Minibinder replacements against the MAM domain of protein tyrosine phosphatase mu

The target is the MAM domain of human receptor-type tyrosine-protein phosphatase mu. Its site is an exposed strand edge with the neighboring strands and loops.

Target sequence: TFSGGCLFDEPYSTCGYSQSEGDDFNWEQVNTLTKPTSDPWMPSGSFMLVNASGRPEGQRAHLLLPQLKENDTHCIDFHYFVSSKSNSPPGLLNVYVKVNNGPLGNPIWNISGDPTRTWNRAELAISTFWPNFYQVIFEVITSGHQGYLAIDEVKVLGHPCTR

Starting minibinder, 94 residues: SEEIKEKILEELKERVREIAEEYGFDPDEAERQLEEHFRKNFPDVEFSEEYSIDIYPDIDEDGNLTIYLNVGLGKDKNGNPVYTILIVIDLKKR

Co-folded model of the target and the binder:
Amino acid sequence: TFSGGCLFDEPYSTCGYSQSEGDDFNWEQVNTLTKPTSDPWMPSGSFMLVNASGRPEGQRAHLLLPQLKENDTHCIDFHYFVSSKSNSPPGLLNVYVKVNNGPLGNPIWNISGDPTRTWNRAELAISTFWPNFYQVIFEVITSGHQGYLAIDEVKVLGHPCTR
Amino acid sequence: SEEIKEKILEELKERVREIAEEYGFDPDEAERQLEEHFRKNFPDVEFSEEYSIDIYPDIDEDGNLTIYLNVGLGKDKNGNPVYTILIVIDLKKR
């Protein structure tokens, strides 16, 4: 089955997503359709958000996808948004894959957080041998500058991205 | 992009064999696993010629070797990575 995606129209825990107790702060779930905002730097819609404003440099927030219990290949497709009033990045956005009880290791995908003020798309192809389990983790590391980072429209496909 | 695919594959083969030998594992098995994963996941669509490779090993509590290979392909108009491939190779202690 192809599970583990989330549109964030329902609470993130309904998608099987969770947040780490061992990091510095949590992602917020935002719905501007039910709770409108006048903040021009906030994106519209339903999404997971990090508000980096007021946080010291080096604070981490982890959003954990449900564990994928297959030896298959998966394609992870997601959208991200970075904004700030200034050109200073509000934080870094990293994606990790934790295999079994192994280390987080290096991010498989990352950006330096330049505030493009647009939604952007990324695709991640993950391939392991059976009987590995793995968990995708989104991490923001704050820079000490103000701004927002957001994730939306996470899709998990049970096949290679090369279709 | 068949040329880029083969260039990347040859570089990965050299590096995984070196790592396997360094840690005392079978380099032929490392290469076999690498080739299977790589061919399954390399895209048919053409990306820019820019690519990145990041490889790191990890020894678990049982002494088994895992090699993590991350291949980044393509940049969007803002220079951000578009497509990445994670390959995981598991080698058991002899």
């Amino acid at each position: 089955t192809f599970s583990g995606g989330c549109l964030f129209d329902e609470p993130y825990s309904t998608c099987g997503y969770s947040q780490s107790e061992g990091d510095d702060f949590n992602w917020e779930q935002v719905n501007t359709l039910t709770k409108p905002t006048s903040d021009p730097w906030m994106p519209s819609g339903s999404f997971m958000l990090v508000n980096a404003s007021g946080r010291p440099e080096g604070q981490r927030a982890h959003l954990l996808l449900p564990q994928l219990k297959e030896n298959d290949t998966h394609c992870i497709d997601f959208h991200y948004f970075v904004s700030s009033k200034s050109n200073s990045p509000p934080g870094l956005l990293n994606v990790y894959v934790k295999v079994n009880n192994g280390p987080l290791g290096n991010p498989i995908w990352n950006i330096s957080g330049d505030p493009t003020r647009t939604w952007n798309r990324a695709e991640l192809a993950i391939s392991t041998f059976w009987p590995n389990f793995y968990q995708v983790i989104f991490e923001v590391i704050t820079s000490g500058h103000q701004g927002y980072l957001a994730i939306d429209e996470v899709k998990v496909l049970g096949h290679p991205c090369t279709r | 992009s068949e040329e880029i695919k083969e260039k990347i594959l040859e570089e990965l083969k050299e590096r995984v064999r070196e790592i396997a030998e360094e840690y005392g594992f079978d380099p032929d098995e490392a290469e076999r696993q690498l080739e299977e994963h790589f061919r399954k996941n390399f895209p048919d669509v053409e990306f820019s010629e820019e690519y990145s490779i990041d490889i790191y090993p990890d020894i678990d509590e049982d002494g088994n070797l895992t090699i993590y290979l991350n291949v980044g392909l393509g940049k969007d108009k803002n220079g951000n990575p578009v497509y990445t491939i994670l390959i995981v190779i598991d080698l058991k202690k002899r």

The binder's third strand and the loop before it pair, backbone to backbone, with target E123, A125 and S127. Its second helix lies against target F129, and its first strand meets the target's P103–N106 loop. Residues not marked as the target's belong to the binder. All structures are modeled, and every effect on binding is a computed estimate untested by experiment. Each candidate is made from the baseline, the best design so far.

Candidate 1 is H37→R + N78→D + P81→I + T84→S. Originally, helix residue H37 hydrogen-bonds to target S127, loop residues N78 and P81 touch target T116 and W109 respectively, and third-strand T84 bonds to the backbone of target I108. Relative to the baseline, the predicted interaction is neither stronger nor weaker, and the set is dropped. The binder shifts, R37 loses the hydrogen bond, and both loop contacts fade. These losses do not explain the even result.

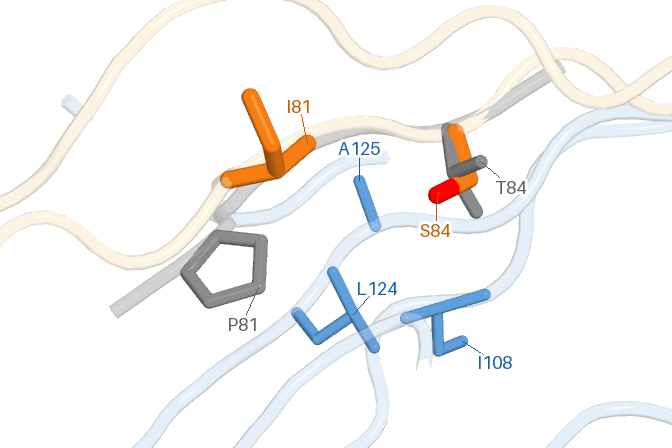
T84→S and P81→I near target I108, L124 and A125, with the old binder overlaid on the new pose, old side chains gray, new ones orange and target residues blue. Dashes in these pictures mark polar contacts in a single prediction; a bond that most other predictions lack is treated as absent in the text.

Candidate 2 is H37→E + N80→R + P81→I + I85→F. Alongside the H37 and P81 contacts above, loop residue N80 touches target I111 and third-strand I85 touches target A125. The prediction: probably a worse binder, so the baseline stays. E37 still bonds to target S127 and R80 forms a salt bridge with target D114, but I81 only grazes target W109. That looser contact may contribute, though no replacement is isolated.

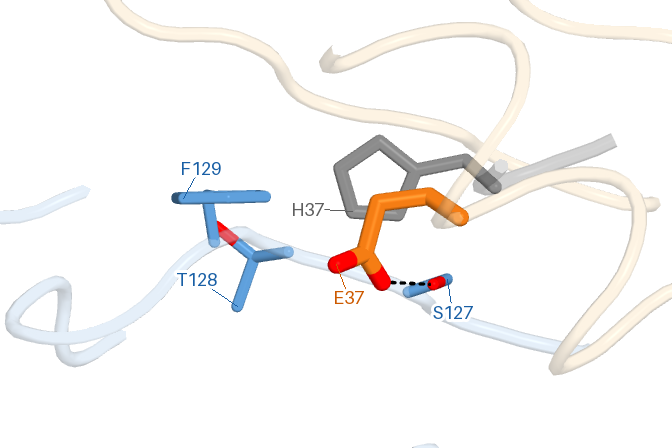
H37→E with target S127, T128 and F129.

Candidate 3 is H37→R + I53→F + P81→I + D90→T. H37 and P81 meet target S127 and W109, first-strand I53 has no lasting contact, and third-strand D90 hydrogen-bonds to target N132. In the model, the set disfavors binding and is not kept. R37 gains a salt bridge to target E70, while T90 scarcely reaches target N132 and E36 leaves target F129. The losses may outweigh the new bridge.

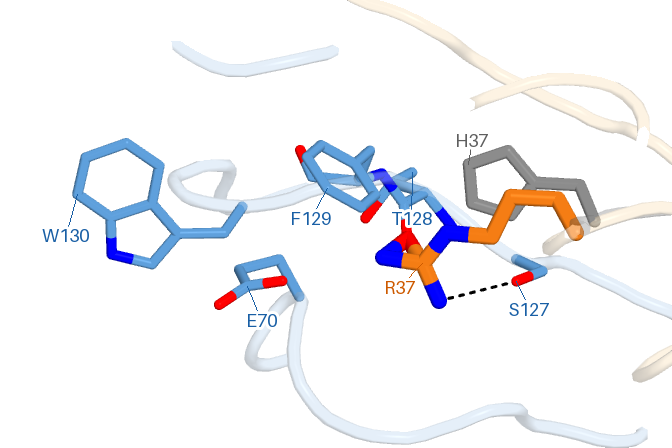
H37→R with target E70 and S127 through W130.

Candidate 4 is Q33→R + N80→K + T84→S + I85→F. The old residues rest against target F129, I111, I108 and A125, respectively. Relative to the baseline, the set makes the computed interaction weaker and is discarded. The binder shifts, R33 moves to target W130, and S84 lacks the backbone pairing with target E123 and A125. Disturbed strand pairing is a plausible cause.

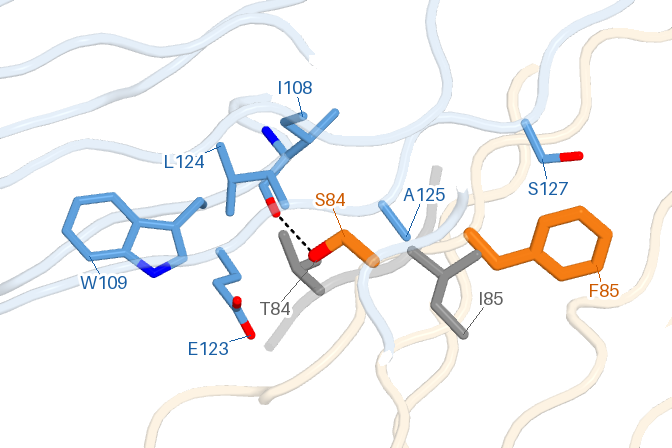
T84→S and I85→F with target I108, E123, A125 and S127.

Candidate 5 is E46→D + Y56→W. Loop residue E46 has no regular partner, while first-strand Y56 lies on target G105 and N106 and bonds to the latter's backbone. The prediction: a better binder, which becomes the baseline. W56 covers the same residues without the hydrogen bond, and D46 just brushes target R163. The broader indole may suit the exposed backbone around a glycine, although the two replacements are not separated.

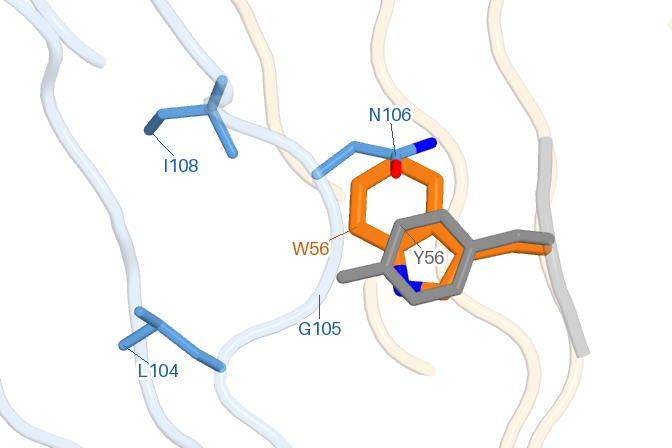
Y56→W with target L104, G105, N106 and I108.

Candidate 6 is E50→D + G74→Q + Y83→I + V88→I. E50 and G74 make no sustained contact. On the third strand, Y83 touches target E123, C161 and R163, and V88 touches target V99 and T128. The combination is predicted to disfavor binding and is dropped. I88 preserves the strand pairing, but I83 makes only glancing contacts, suggesting that isoleucine cannot cover the surface the tyrosine ring spans.

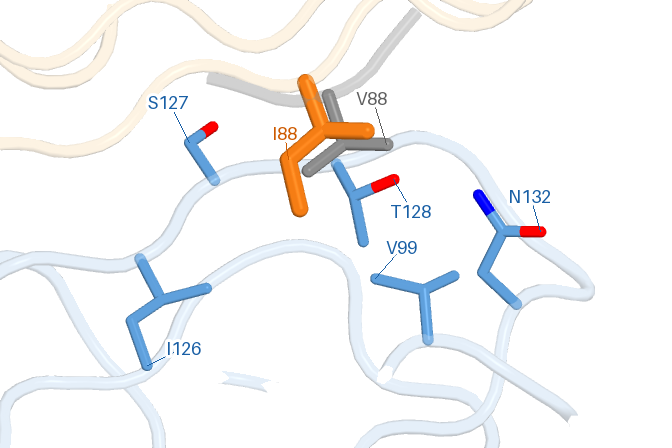
V88→I with target V99, S127 and T128.

Candidate 7 is G74→Q alone, at a second-strand position with no steady partner. Relative to the baseline, the modeled interaction is about as strong, so glycine stays. Q74 hydrogen-bonds to target R163, the last residue of the chain, where flexibility may make a bond worth little.

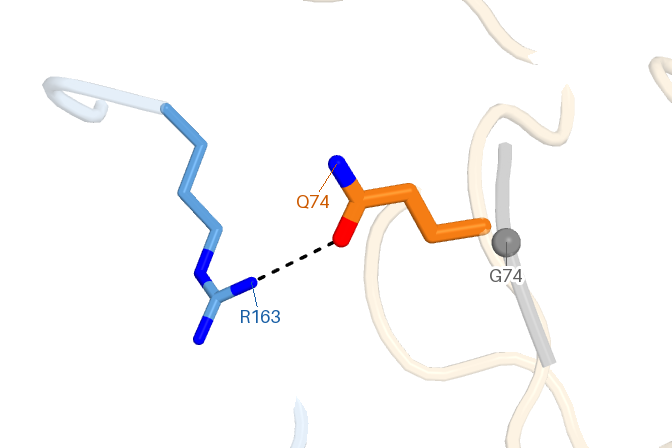
G74→Q with target R163.

Candidate 8 is K77→E + Y83→I + V88→I + D90→T. Loop residue K77 has no stable contact, Y83 spans target E123, C161 and R163, V88 meets target V99 and T128, and D90 bonds to target N132. The computed result: a far worse binder, not carried forward. I83 retains only target R163, I88 keeps the valine's contacts, and T90 loses the hydrogen bond. Removing the Y83 ring is again a suspect, without being isolated.

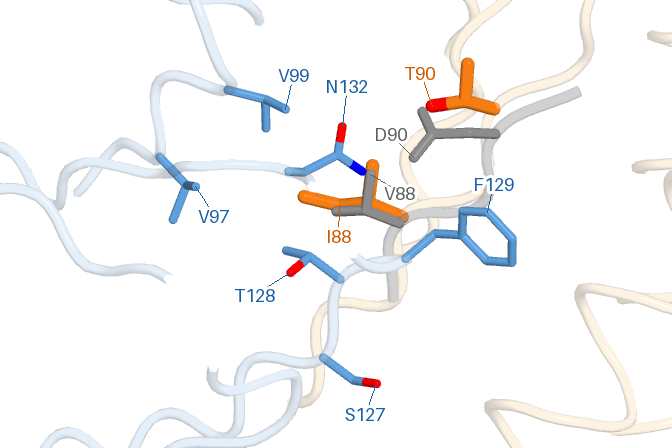
V88→I and D90→T with target V99, S127, T128 and N132.

Candidate 9 is F42→W. In the loop after the second helix, F42 sits against target A125 and S127. This replacement disfavors binding in the model, and phenylalanine stays. W42 finds no lasting contact and the binder docks differently, probably because the larger ring does not fit beside the paired strands.

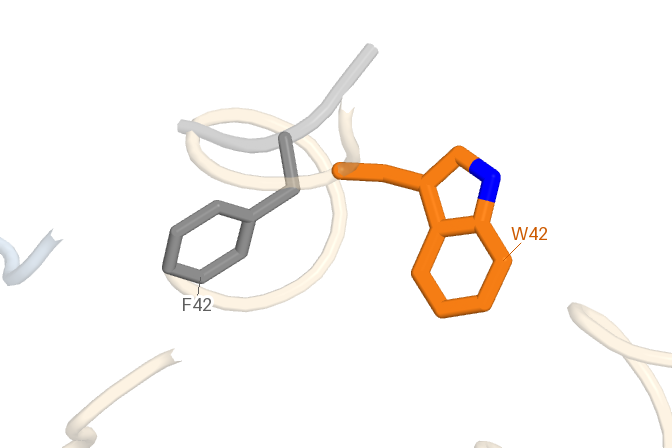
F42→W with the old binder overlaid on the new pose and no target residue near enough to draw.

Candidate 10 is D44→S + W56→Y + L86→F + D90→N. D44 skims target R163, W56 covers target G105 and N106, third-strand L86 nestles against target V97, I108 and I126, and D90 bonds to target N132. Relative to the baseline, the expected interaction is neither stronger nor weaker, and nothing is kept. F86 and N90 preserve their predecessors' contacts, Y56 largely leaves the target loop, and S44 pairs with the backbone of target R163. Gains and losses may cancel.

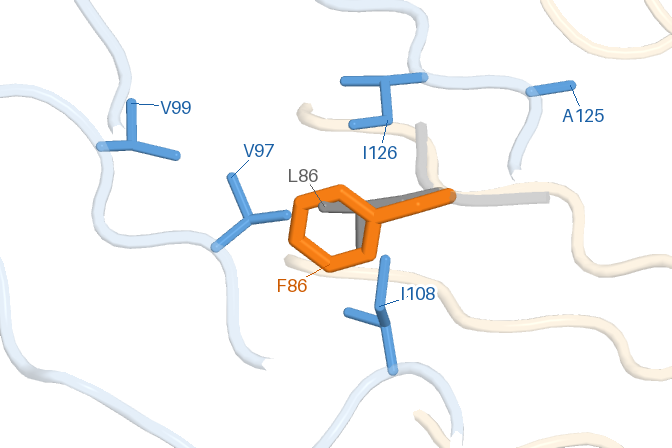
L86→F with target V97, I108 and I126.

Candidate 11 is F47→Y + D58→N + V88→I + D90→T. Loop residue F47 has no regular contact, first-strand D58 touches target P103, V88 meets target V99 and T128, and D90 bonds to target N132. The prediction: a slightly better binder, and all four enter the baseline. Those contacts persist, and the I88 backbone adds a hydrogen bond to target T128, which may help. Since V88→I and D90→T also appear in candidate 8, they alone are unlikely to explain that loss.

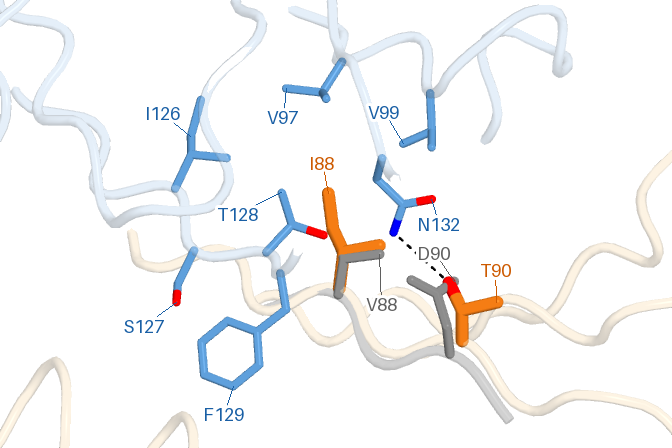
V88→I and D90→T with target V99, I126, T128 and N132.

Candidate 12 is W56→N, replacing the ring over target G105 and N106. The replacement strongly disfavors predicted binding, so tryptophan stays. N56 hydrogen-bonds to target N106 but leaves target G105 uncovered, and P81 loses target W109. Broad ring contact appears to matter more here than a small polar group's bond.

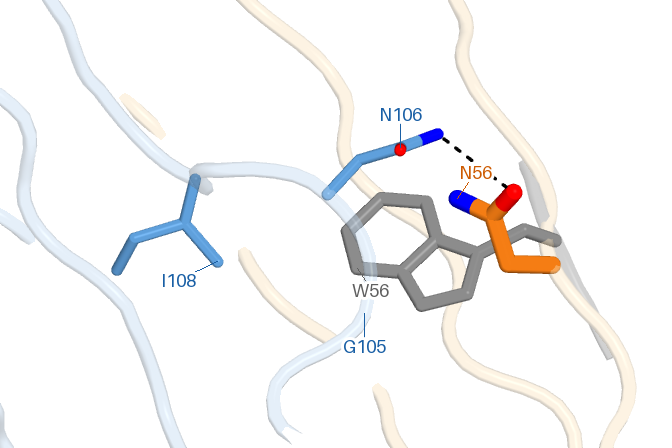
W56→N with target G105, N106 and I108.

Candidate 13 is I88→E. I88 lies against target V99 and T128 and pairs with the backbone of target S127. Relative to the baseline, I88→E makes the modeled interaction far weaker and is rejected. The binder takes another pose, with E88 bonding to target N100 and no longer pairing with target S127. Burying a carboxylate in this partly nonpolar spot is likely costly.

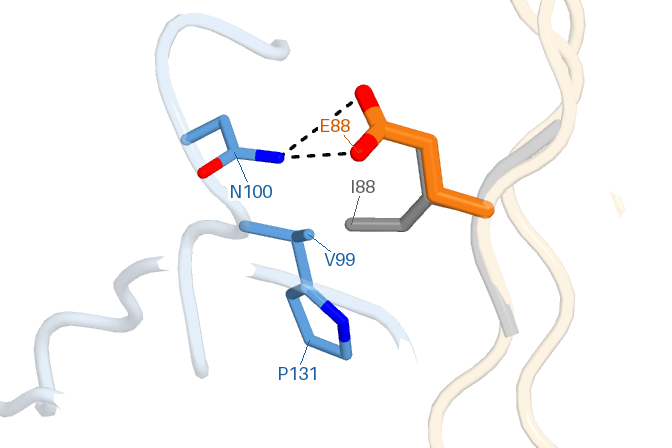
I88→E with target V99, N100 and P131, the old binder overlaid on the new pose.

Candidate 14 is N70→Y, on the second strand where N70 touches target I108. The computed result: essentially no change in binding, and asparagine stays. Y70 contacts target N106 and I108 and bonds to the former's backbone. The binder also sits differently, so the added contact may be offset elsewhere.

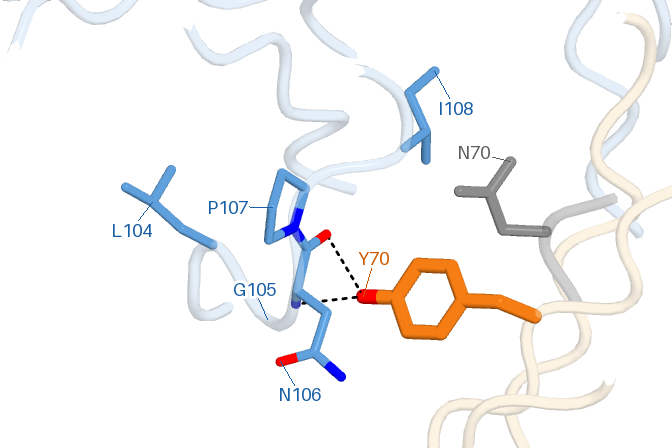
N70→Y with target L104 through I108.

Candidate 15 is V82→R. Just before the third strand, V82 meets target E123 only through backbone pairing. The replacement slightly favors predicted binding and joins the baseline. R82 keeps that pairing, adds a salt bridge to target E123 and lies along target R121. The bridge probably supplies the gain, tempered by the like charge of the neighboring arginine.

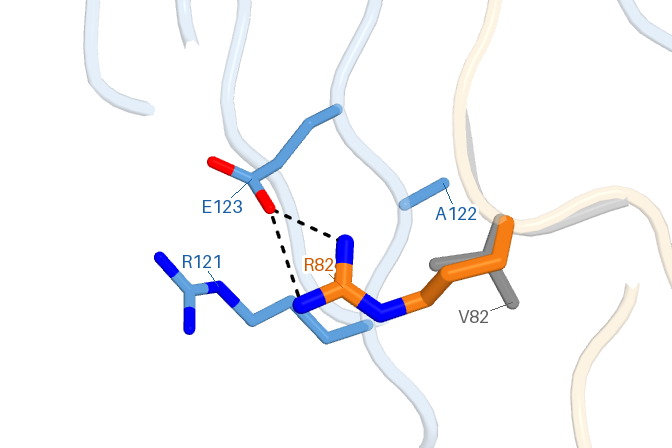
V82→R with target R121, A122 and E123.

Candidate 16 is E36→R, where the second helix leans on target F129. Relative to the baseline, the predicted interaction is neither stronger nor weaker, so glutamate stays. R36 touches the same ring, suggesting that this contact depends on the side chain's aliphatic stem more than its charge.

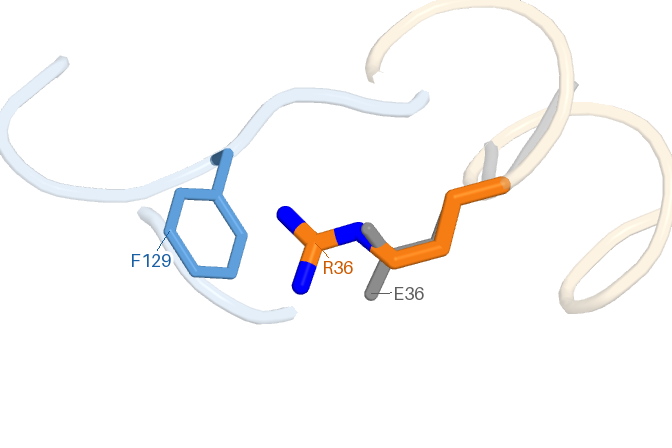
E36→R with target F129.

Candidate 17 is N70→Y + P81→L. In this baseline N70 touches target I108 and bonds to its backbone, while P81 rests on target W109 and accepts a backbone hydrogen bond from it. The prediction: a far worse binder, which is dropped. Y70 bonds to the backbone of target N106 and L81 keeps the proline's contacts, but N58 loses target P103 and Y68 loses target V99. N70→Y alone is neutral on the previous baseline, so losing proline's rigidity, or combining the changes, may be responsible.

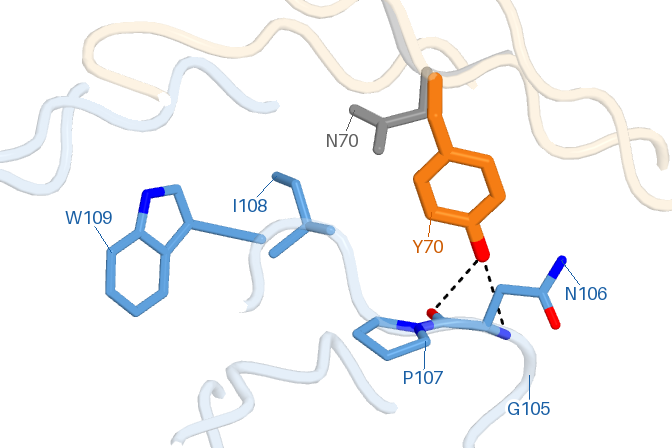
N70→Y with target G105 through W109.

Candidate 18 is I88→N, at the strand position that pairs with target S127 and touches target T128. The replacement disfavors binding in the model and is not kept. The binder repositions, and N88 bonds to target N132 instead. As with glutamate, a polar side chain seems unable to hold this end of the strand in place.

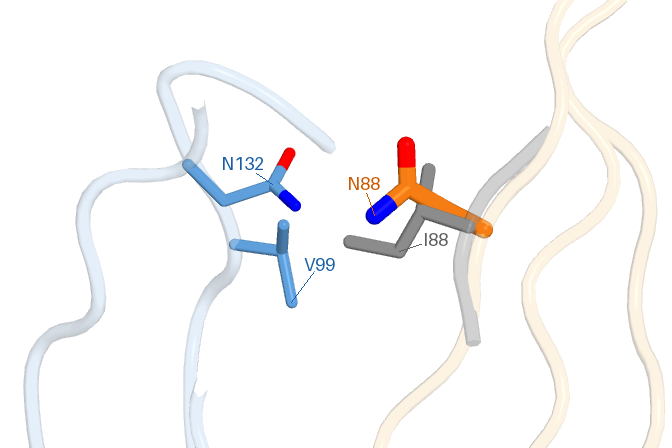
I88→N with target V99 and N132, the old binder overlaid on the new pose.

Candidate 19 is N41→M + D54→H + Y68→W + T84→W. Helix residue N41 hydrogen-bonds to target T73 and S127, and first-strand D54 to target N106. Y68 touches target V99, and T84 target L124. Relative to the baseline, the set makes the computed interaction far weaker and is discarded. M41, W68 and W84 reach more target surface, but the hydrogen bonds of N41 and D54 vanish and F42 loses target T73, A125 and S127. Crowding and lost polar contacts could both contribute.

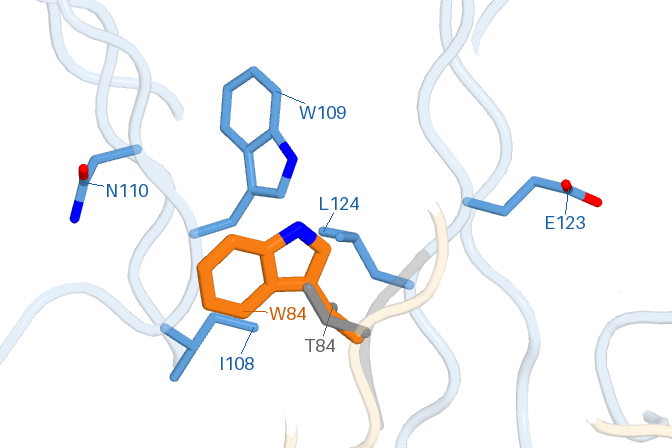
T84→W with target I108, W109, E123 and L124.

The best design overall is candidate 15, carrying E46→D + F47→Y + Y56→W + D58→N + V82→R + V88→I + D90→T. It is predicted to bind far better than the starting design.

Final sequence: SEEIKEKILEELKERVREIAEEYGFDPDEAERQLEEHFRKNFPDVDYSEEYSIDIWPNIDEDGNLTIYLNVGLGKDKNGNPRYTILIIITLKKR

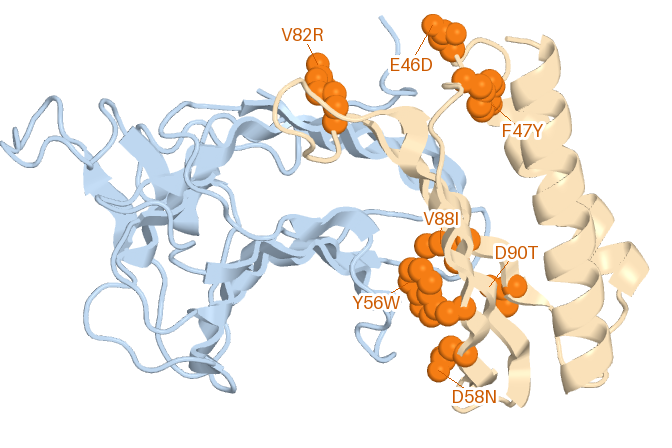
The final complex, with the target pale blue, the binder pale orange and side chains that differ from the start as orange spheres.

The predictions favor a binder whose residues 82, 84, 86 and 88 stay paired with the target's E123–S127 strand edge. Position 88 suits a branched nonpolar side chain, isoleucine or valine. Position 86 places leucine, or possibly phenylalanine, against target V97, I108 and I126. Arginine at 82 adds a little beside target E123, and tyrosine at 83 looks worth retaining, on evidence from combined replacements only.

Around that strand, the models favor a large aromatic at 56 over target G105 and N106, and phenylalanine over tryptophan at 42. Less directly, they support keeping P81 against target W109 and the hydrogen bonds of N41 and D54, while position 36 accepts either charge. They argue against polar or charged residues at 88, a small polar residue at 56, and several bulky additions at once. An extra hydrogen bond or salt bridge is not expected to rescue a design that gives up its strand pairing or its main ring contacts.